# Designing a minibinder for a Lactuca GST N-terminal domain-containing protein

The target is a GST N-terminal domain-containing protein from Lactuca: MVLKVYADRLSQPSRSVLLFCKIIGIDFEEIQVEVLKNQRFSPEYKAINPMSQVPAIVHGHFKLFESHAILIYLSCSFPGVANHWYPSDVSKRAKIHSVLDWHHSNLHRGSVGLILNTIMAPKGFPSSPQAAKEAEKILMKSLYKLETFWLKDGSFLVGSSHHRLQISV

The starting binder is: GAKENLQKIIDAQESISEKMAEKLKKKAEKENPDAGEFIEDQKEDAKKLYKELKKSIDSGDSISAFMAFLYIEQYFDFYLFFLN

Modelled complex:
Amino acid sequence: MVLKVYADRLSQPSRSVLLFCKIIGIDFEEIQVEVLKNQRFSPEYKAINPMSQVPAIVHGHFKLFESHAILIYLSCSFPGVANHWYPSDVSKRAKIHSVLDWHHSNLHRGSVGLILNTIMAPKGFPSSPQAAKEAEKILMKSLYKLETFWLKDGSFLVGSSHHRLQISV
Amino acid sequence: GAKENLQKIIDAQESISEKMAEKLKKKAEKENPDAGEFIEDQKEDAKKLYKELKKSIDSGDSISAFMAFLYIEQYFDFYLFFLN
Repeated sequence: MVLKVYADRLSQPSRSVLLFCKIIGIDFEEIQVEVLKNQRFSPEYKAINPMSQVPAIVHGHFKLFESHAILIYLSCSFPGVANHWYPSDVSKRAKIHSVLDWHHSNLHRGSVGLILNTIMAPKGFPSSPQAAKEAEKILMKSLYKLETFWLKDGSFLVGSSHHRLQISV
Repeated sequence: GAKENLQKIIDAQESISEKMAEKLKKKAEKENPDAGEFIEDQKEDAKKLYKELKKSIDSGDSISAFMAFLYIEQYFDFYLFFLN
């Protein structure tokens, strides 16, 4: 059975699923769902994903949406895919989801908050100097924690992190 | 200025993104020797997007800057999924 990936490359979650398929060597058919042409709302696409979002997959009769769920399915459902992409160990799985929740509440929140309150403010997006400063603090703390905690292996911090130390201070 | 501070933050974000991509490349190549090429292609695309983001901020093209920023930031989620 050939995996079908319903995607729009304007969507980063779509690109993540497509990239992972290539990394693990899954044969797949990419089916374009043009977000700018509102194809997400067609009756045909709603039969696959009633939330009208990309990406989604069809694998035989199995339909799935939500990019993280798709990545888990791909990691576990194809022969030859290494266990380390989504380990069976409960503690390792818990840490994967911990960092994903942390990203949403911290790195992503700070990043979006900063861009909306600085770059998008001239376009009439509601903003304030206080919101911009708070988003910057969240983002800077998040980048610091990412380097020093989530990505820590000791070797990457020495000699290559001067940008971050300057920004963090 | 405010633009210079934003540029420094974006430079830091780009640096971290490249480190995450390199870690993922090493992990993927143990399983699939060809995976490195796909991740390097993504890294080159990301470099172009960071360049476009900085250019768009300088020129005041807020929509292009916002779109480039979202493309870049959302890859962090993908890297974090598989690096831990």

All structures and outcomes here are computed predictions, untested by experiment.

## Around the target's Ile115 and Ile119

What happens when the binder takes Leu6Phe, Phe38His, Ala65Gly and Leu83Arg together? Leu6 and Ala65 touch target Ile119, Phe38 meets target Lys22, and Leu83 grazes target Leu151. The calculation strongly disfavors this step, so the start remains the working design. No reliable pose emerges, leaving no contacts to explain why.

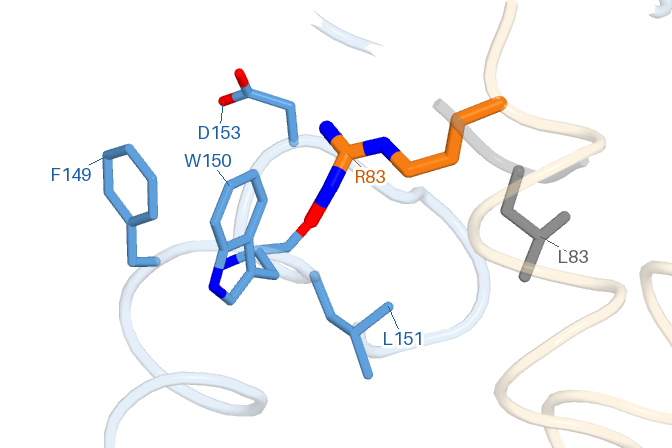
Leu83Arg, with the old side chain gray, the new one orange, and target Phe149, Trp150, Leu151 and Asp153 blue. In every panel, a dashed line is a polar contact in that particular model; the discussion ignores those that don't recur across predictions.

How does Phe69Ser fare, replacing a ring that lies against target Ser111 and Ile115? It is disfavored. Serine keeps only the Ile115 contact and the pose shifts, suggesting that the ring helps seat the binder's third helix.

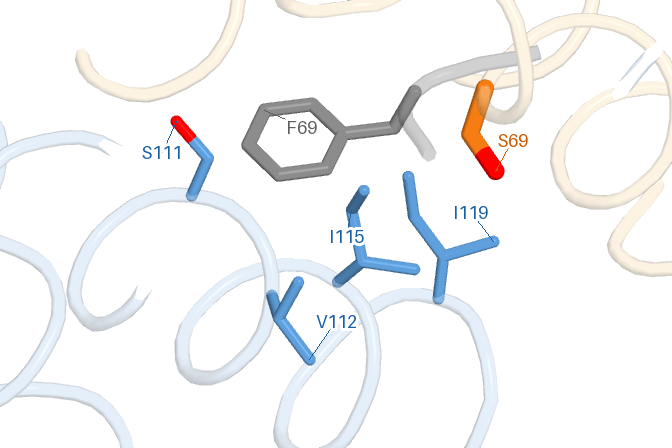
Phe69Ser beside target Ser111, Val112, Ile115 and Ile119.

What about Ile9Phe, Glu73Leu, Tyr75Phe and Asp77Asn? Ile9 sits against target Leu139 and Met140, and Tyr75 against target Gln12. Glu73 hydrogen-bonds to target His103 and His108, and Asp77 to target His68 and His103. This combination is strongly disfavored. Those histidine bonds vanish, Asn77 bonds to target Gln12 instead, and Phe75 has no lasting contact. Losing the acids is a plausible cause, though neither is tested alone.

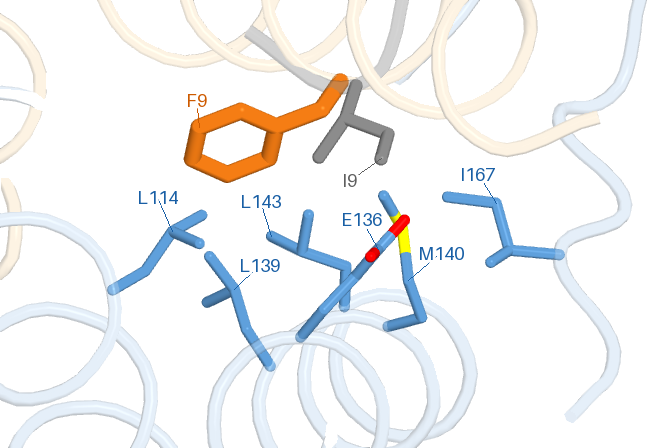
Ile9Phe among target Leu114, Glu136, Leu139 and Met140.

What does Ser62Val do, where serine touches target Lys123 and hydrogen-bonds to the backbone of target Ile119? The calculation disfavors it. Valine adds contacts with target Met120 and Pro122, but has no hydroxyl to make the bond, which seems to be worth more than the extra packing.

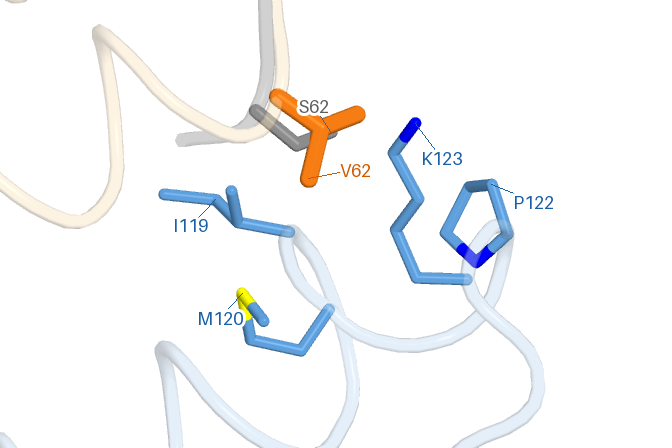
Ser62Val with target Ile119, Met120, Pro122 and Lys123.

## The third helix and the target's histidines

How do Tyr71Ala, Glu73Leu and Asp77Trp compare, replacing a ring against target Leu10 and Arg15 and both histidine-bonded acids? They are heavily disfavored. Trp77 spreads across target His68, Leu71 and His103 and bonds to target Ser16, but the histidine bonds are gone, and the binder's first helix loses contacts with target Trp85. Bulk appears to be a poor substitute for matched polar groups.

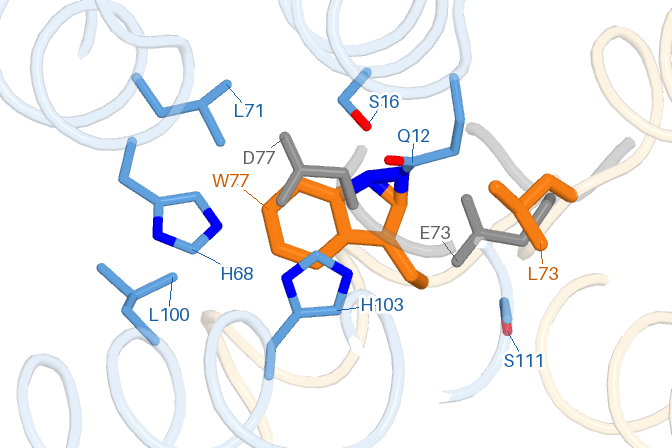
Asp77Trp and Glu73Leu near target Ser16, His68, His103 and Ser111, with the old binder overlaid on the new pose.

What follows from Leu6Ile, Phe82Lys and Asn84Asp? Leu6 touches target Leu114 and Ile119, Phe82 nestles among target Phe20, Leu71 and Trp85, and Asn84 hardly reaches the target. The step is disfavored by the calculation. None of the replacements holds a steady contact, and the binder moves. A charged lysine probably suits that oily patch poorly.

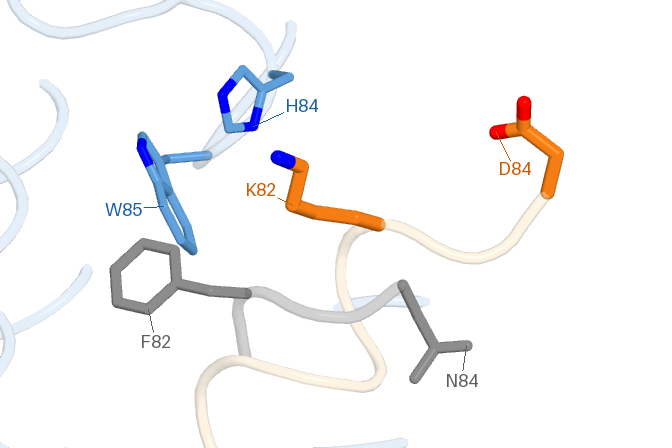
Phe82Lys and Asn84Asp near target His84 and Trp85, with the old binder overlaid on the new pose.

And Phe38Asn, Asp77Thr and Phe81His? Phe38 rests on target Lys22, Asp77 bonds to the histidines, and Phe81 fits among target Leu71, Ile72, Tyr86 and Leu100. The calculation disfavors them by a wide margin. Asn38 makes little contact, Thr77 touches target Leu100 without the histidine bonds, and His81 moves to target Trp85 and Ile96. The binder has likely lost a polar anchor and a nonpolar one together.

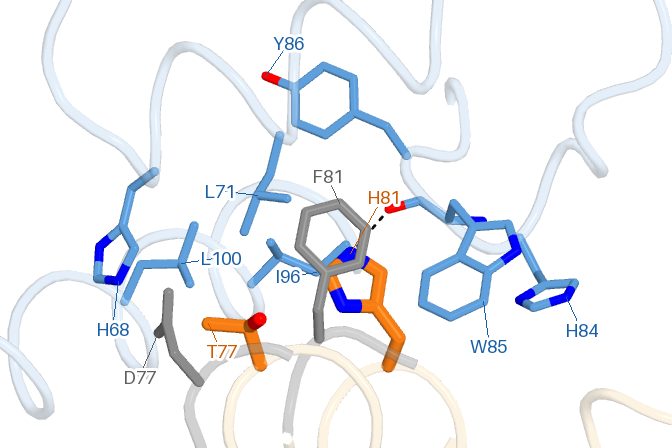
Phe81His and Asp77Thr near target His68, Trp85, Ile96 and Leu100, with the old binder overlaid on the new pose.

Where do Phe69Asn, Phe78Tyr and Phe82Asn lead? The original rings meet target Ser111 and Ile115, target Ser16, Leu19 and Phe20, and the target's Trp85 patch, respectively. The result is strongly disfavored. In a shifted pose, Tyr78 bonds to the backbone of target Ser16 and Asn82 to target His84, but both leave target Phe20. New hydrogen bonds apparently fail to repay the lost hydrophobic packing.

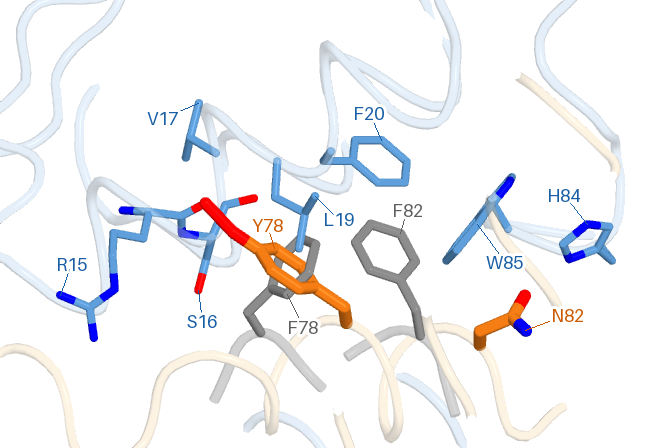
Phe78Tyr and Phe82Asn with target Ser16, Leu19, Phe20, His84 and Trp85.

## The flanking helices and the central face

What difference does Met20Leu make, where the binder's first helix meets target Leu146 and Leu151? The calculation favors it, and it enters the working design. Leucine touches the same partners, so the local contacts do not explain the gain. Perhaps a less flexible hydrophobic side chain costs less to hold in place.

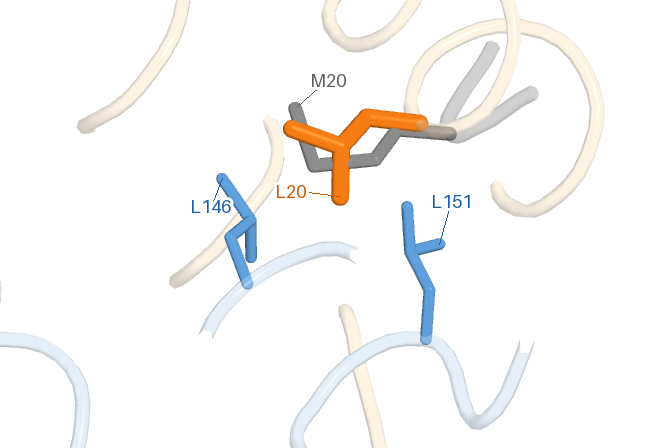
Met20Leu against target Leu146 and Leu151.

What comes of Ala12Arg, Gln42Tyr, Tyr71Gln and Gln74Glu? In the working design, Ala12 and Tyr71 only brush the target, Gln42 touches target Leu19, and Gln74 lies on target Gln12 and Pro13. The step is favored, and all four mutations carry forward. Arg12 forms a salt bridge with target Glu147, while binder Lys19 loses its own. Tyr42 bonds to target Gln12 and Ser16 and lies along target Arg15 and Leu19. Contacts at binder positions 71 and 74 change little. Tyrosine's ring and hydroxyl plausibly suit this mixed surface, though the credit cannot be divided.

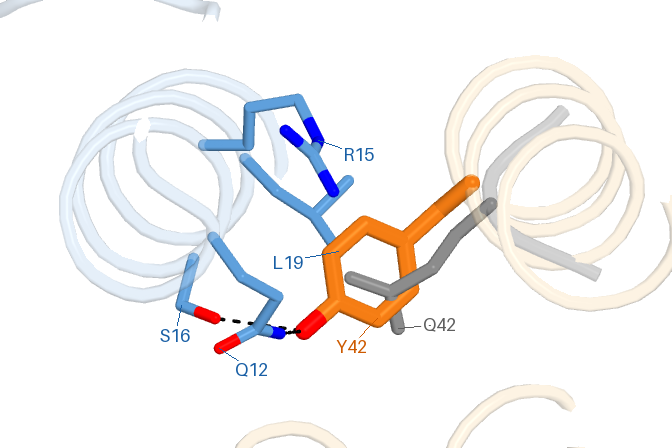
Gln42Tyr with target Gln12, Arg15, Ser16 and Leu19.

How do Ile39Leu, Ile63Val and Leu80Ile play out? Ile39 touches target Leu19 and Ile23, Ile63 target Met120, and Leu80 target Val99 and His103. The calculation disfavors the trio. Leu39 keeps its partners, Ile80 adds target Leu100, and Val63 nearly loses Met120. Side-chain shape may matter, but these modest differences offer no clear explanation.

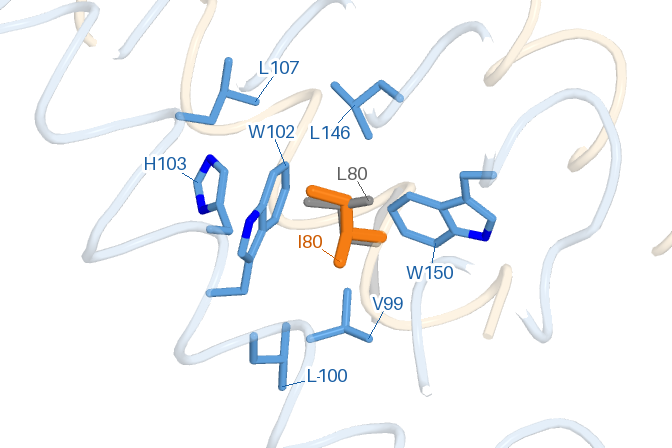
Leu80Ile among target Val99, Leu100, Trp102 and His103.

What is the effect of Tyr42Thr, Leu80Trp and Phe81Ser? Tyr42 bonds to target Gln12 and Ser16, Leu80 meets target Val99 and His103, and Phe81 sits by target Leu71 and Leu100. This set is sharply disfavored. Trp80 reaches target Trp102, Leu146 and Trp150, but Thr42 and Ser81 largely lose touch with the target. Removing those two rings probably outweighs anything tryptophan adds.

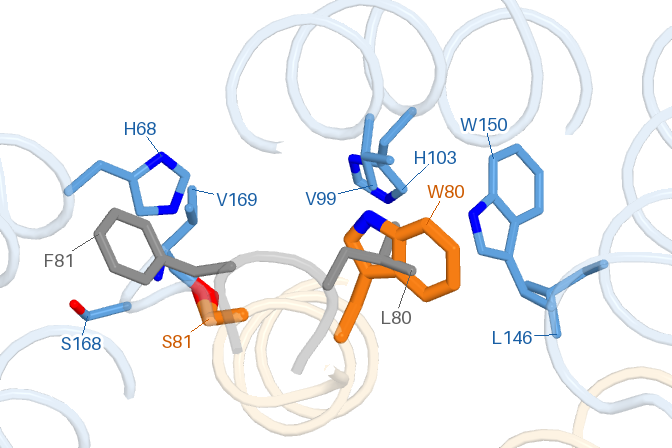
Leu80Trp and Phe81Ser with target His68, Val99, His103, Leu146 and Trp150.

How does the binder respond to Ile9Thr, Leu24Arg, Phe38Ala and Glu73Phe? Ile9 touches target Glu136, Leu139 and Met140, Leu24 target Trp85, and Phe38 target Lys22, while Glu73 bonds to target His103 and Ser111. The calculation strongly disfavors the change. Ala38 still reaches Lys22, but Thr9 keeps only Leu139, Arg24 leaves Trp85, and Phe73 cannot make the acid's bonds. Several losses likely add up.

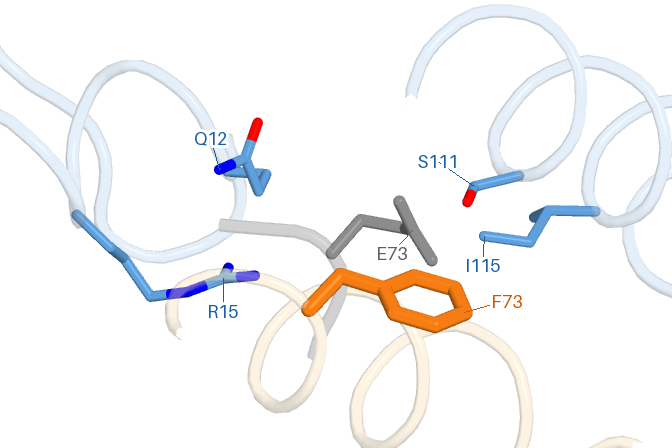
Glu73Phe near target Gln12, Arg15, Ser111 and Ile115, with the old binder overlaid on the new pose.

## Around the target's Phe20 and Ile23

What of Asn5His, Leu20Phe and Phe82Met? Asn5 bonds to target Glu136, Leu20 touches target Leu151, and Phe82 meets target Phe20, Leu71 and Trp85. Favored by the calculation, all three join the working design. His5 keeps the bond and also rests against Glu136, the binder's new Phe20 spans target Leu146, Trp150 and Leu151, and Met82 retains target Phe20 and Trp85. Fuller packing at binder position 20 may contribute, and methionine preserves the nonpolar character that lysine and asparagine lack, but no mutation is isolated.

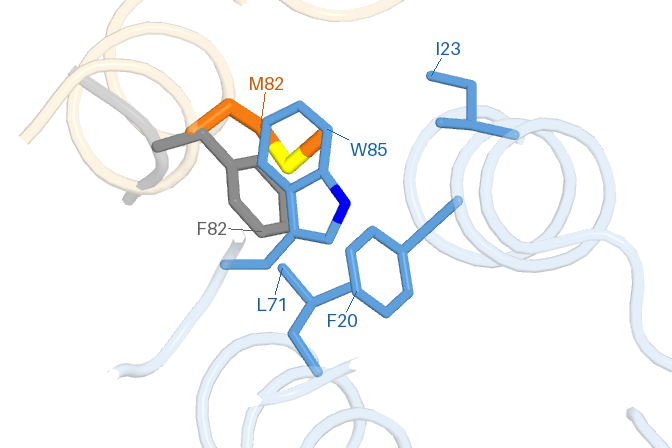
Phe82Met beside target Phe20, Ile23, Leu71 and Trp85.

What do Ile39Phe, Ala65Phe and Glu74Ser bring? Ile39 contacts target Leu19 and Ile23, Ala65 target Ile119, and Glu74 target Gln12. This step is disfavored. Those contacts survive and Phe65 adds target Ile115, yet binder Ala28 leaves target Trp85 and binder Ile57 leaves target Ile119. The larger rings may nudge neighboring packing apart.

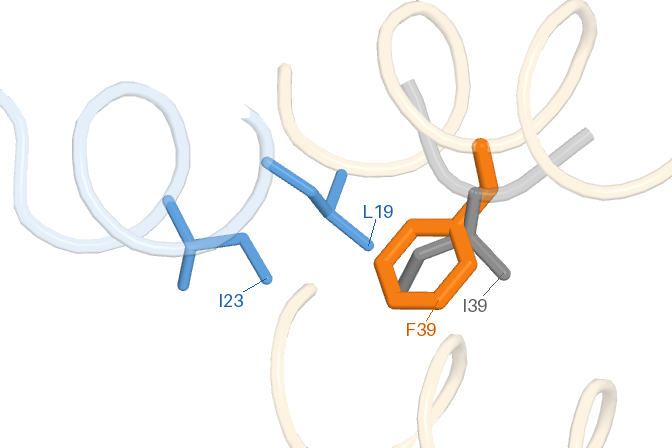
Ile39Phe against target Leu19 and Ile23.

## The whole interface

The best design carries Asn5His, Ala12Arg, Met20Phe (by way of leucine), Gln42Tyr, Tyr71Gln, Gln74Glu and Phe82Met, and the calculation strongly favors it over the start.

Its sequence is: GAKEHLQKIIDRQESISEKFAEKLKKKAEKENPDAGEFIEDYKEDAKKLYKELKKSIDSGDSISAFMAFLQIEEYFDFYLFMLN

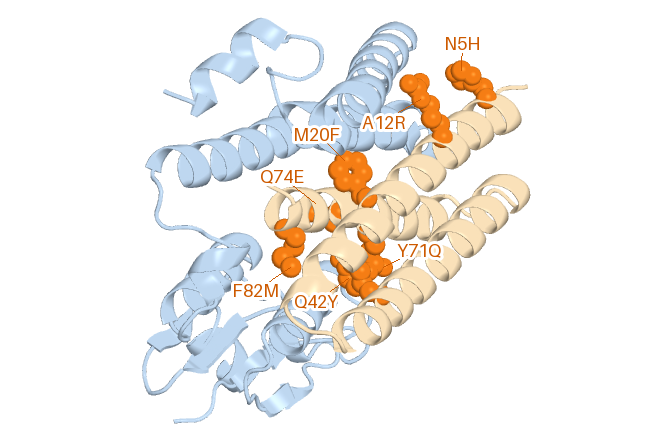
The final complex, with the target pale blue, the binder pale orange, and side chains that differ from the start as orange spheres.

The predictions favor a third helix that offers Glu73 and Asp77 to target His68, His103 and His108, surrounded by hydrophobic binder residues: phenylalanine at 69, 78 and 81, leucine at 80, and methionine or phenylalanine at 82. Binder Ser62 supplies a hydroxyl for the target backbone. On the binder's flanking helices, they favor a large hydrophobe at 20, tyrosine at 42 and arginine at 12, although most of these preferences rest on grouped mutations.

They disfavor replacing the histidine-facing acids, putting polar side chains into the oily patches, and adding bulk at the expense of an existing hydrogen bond.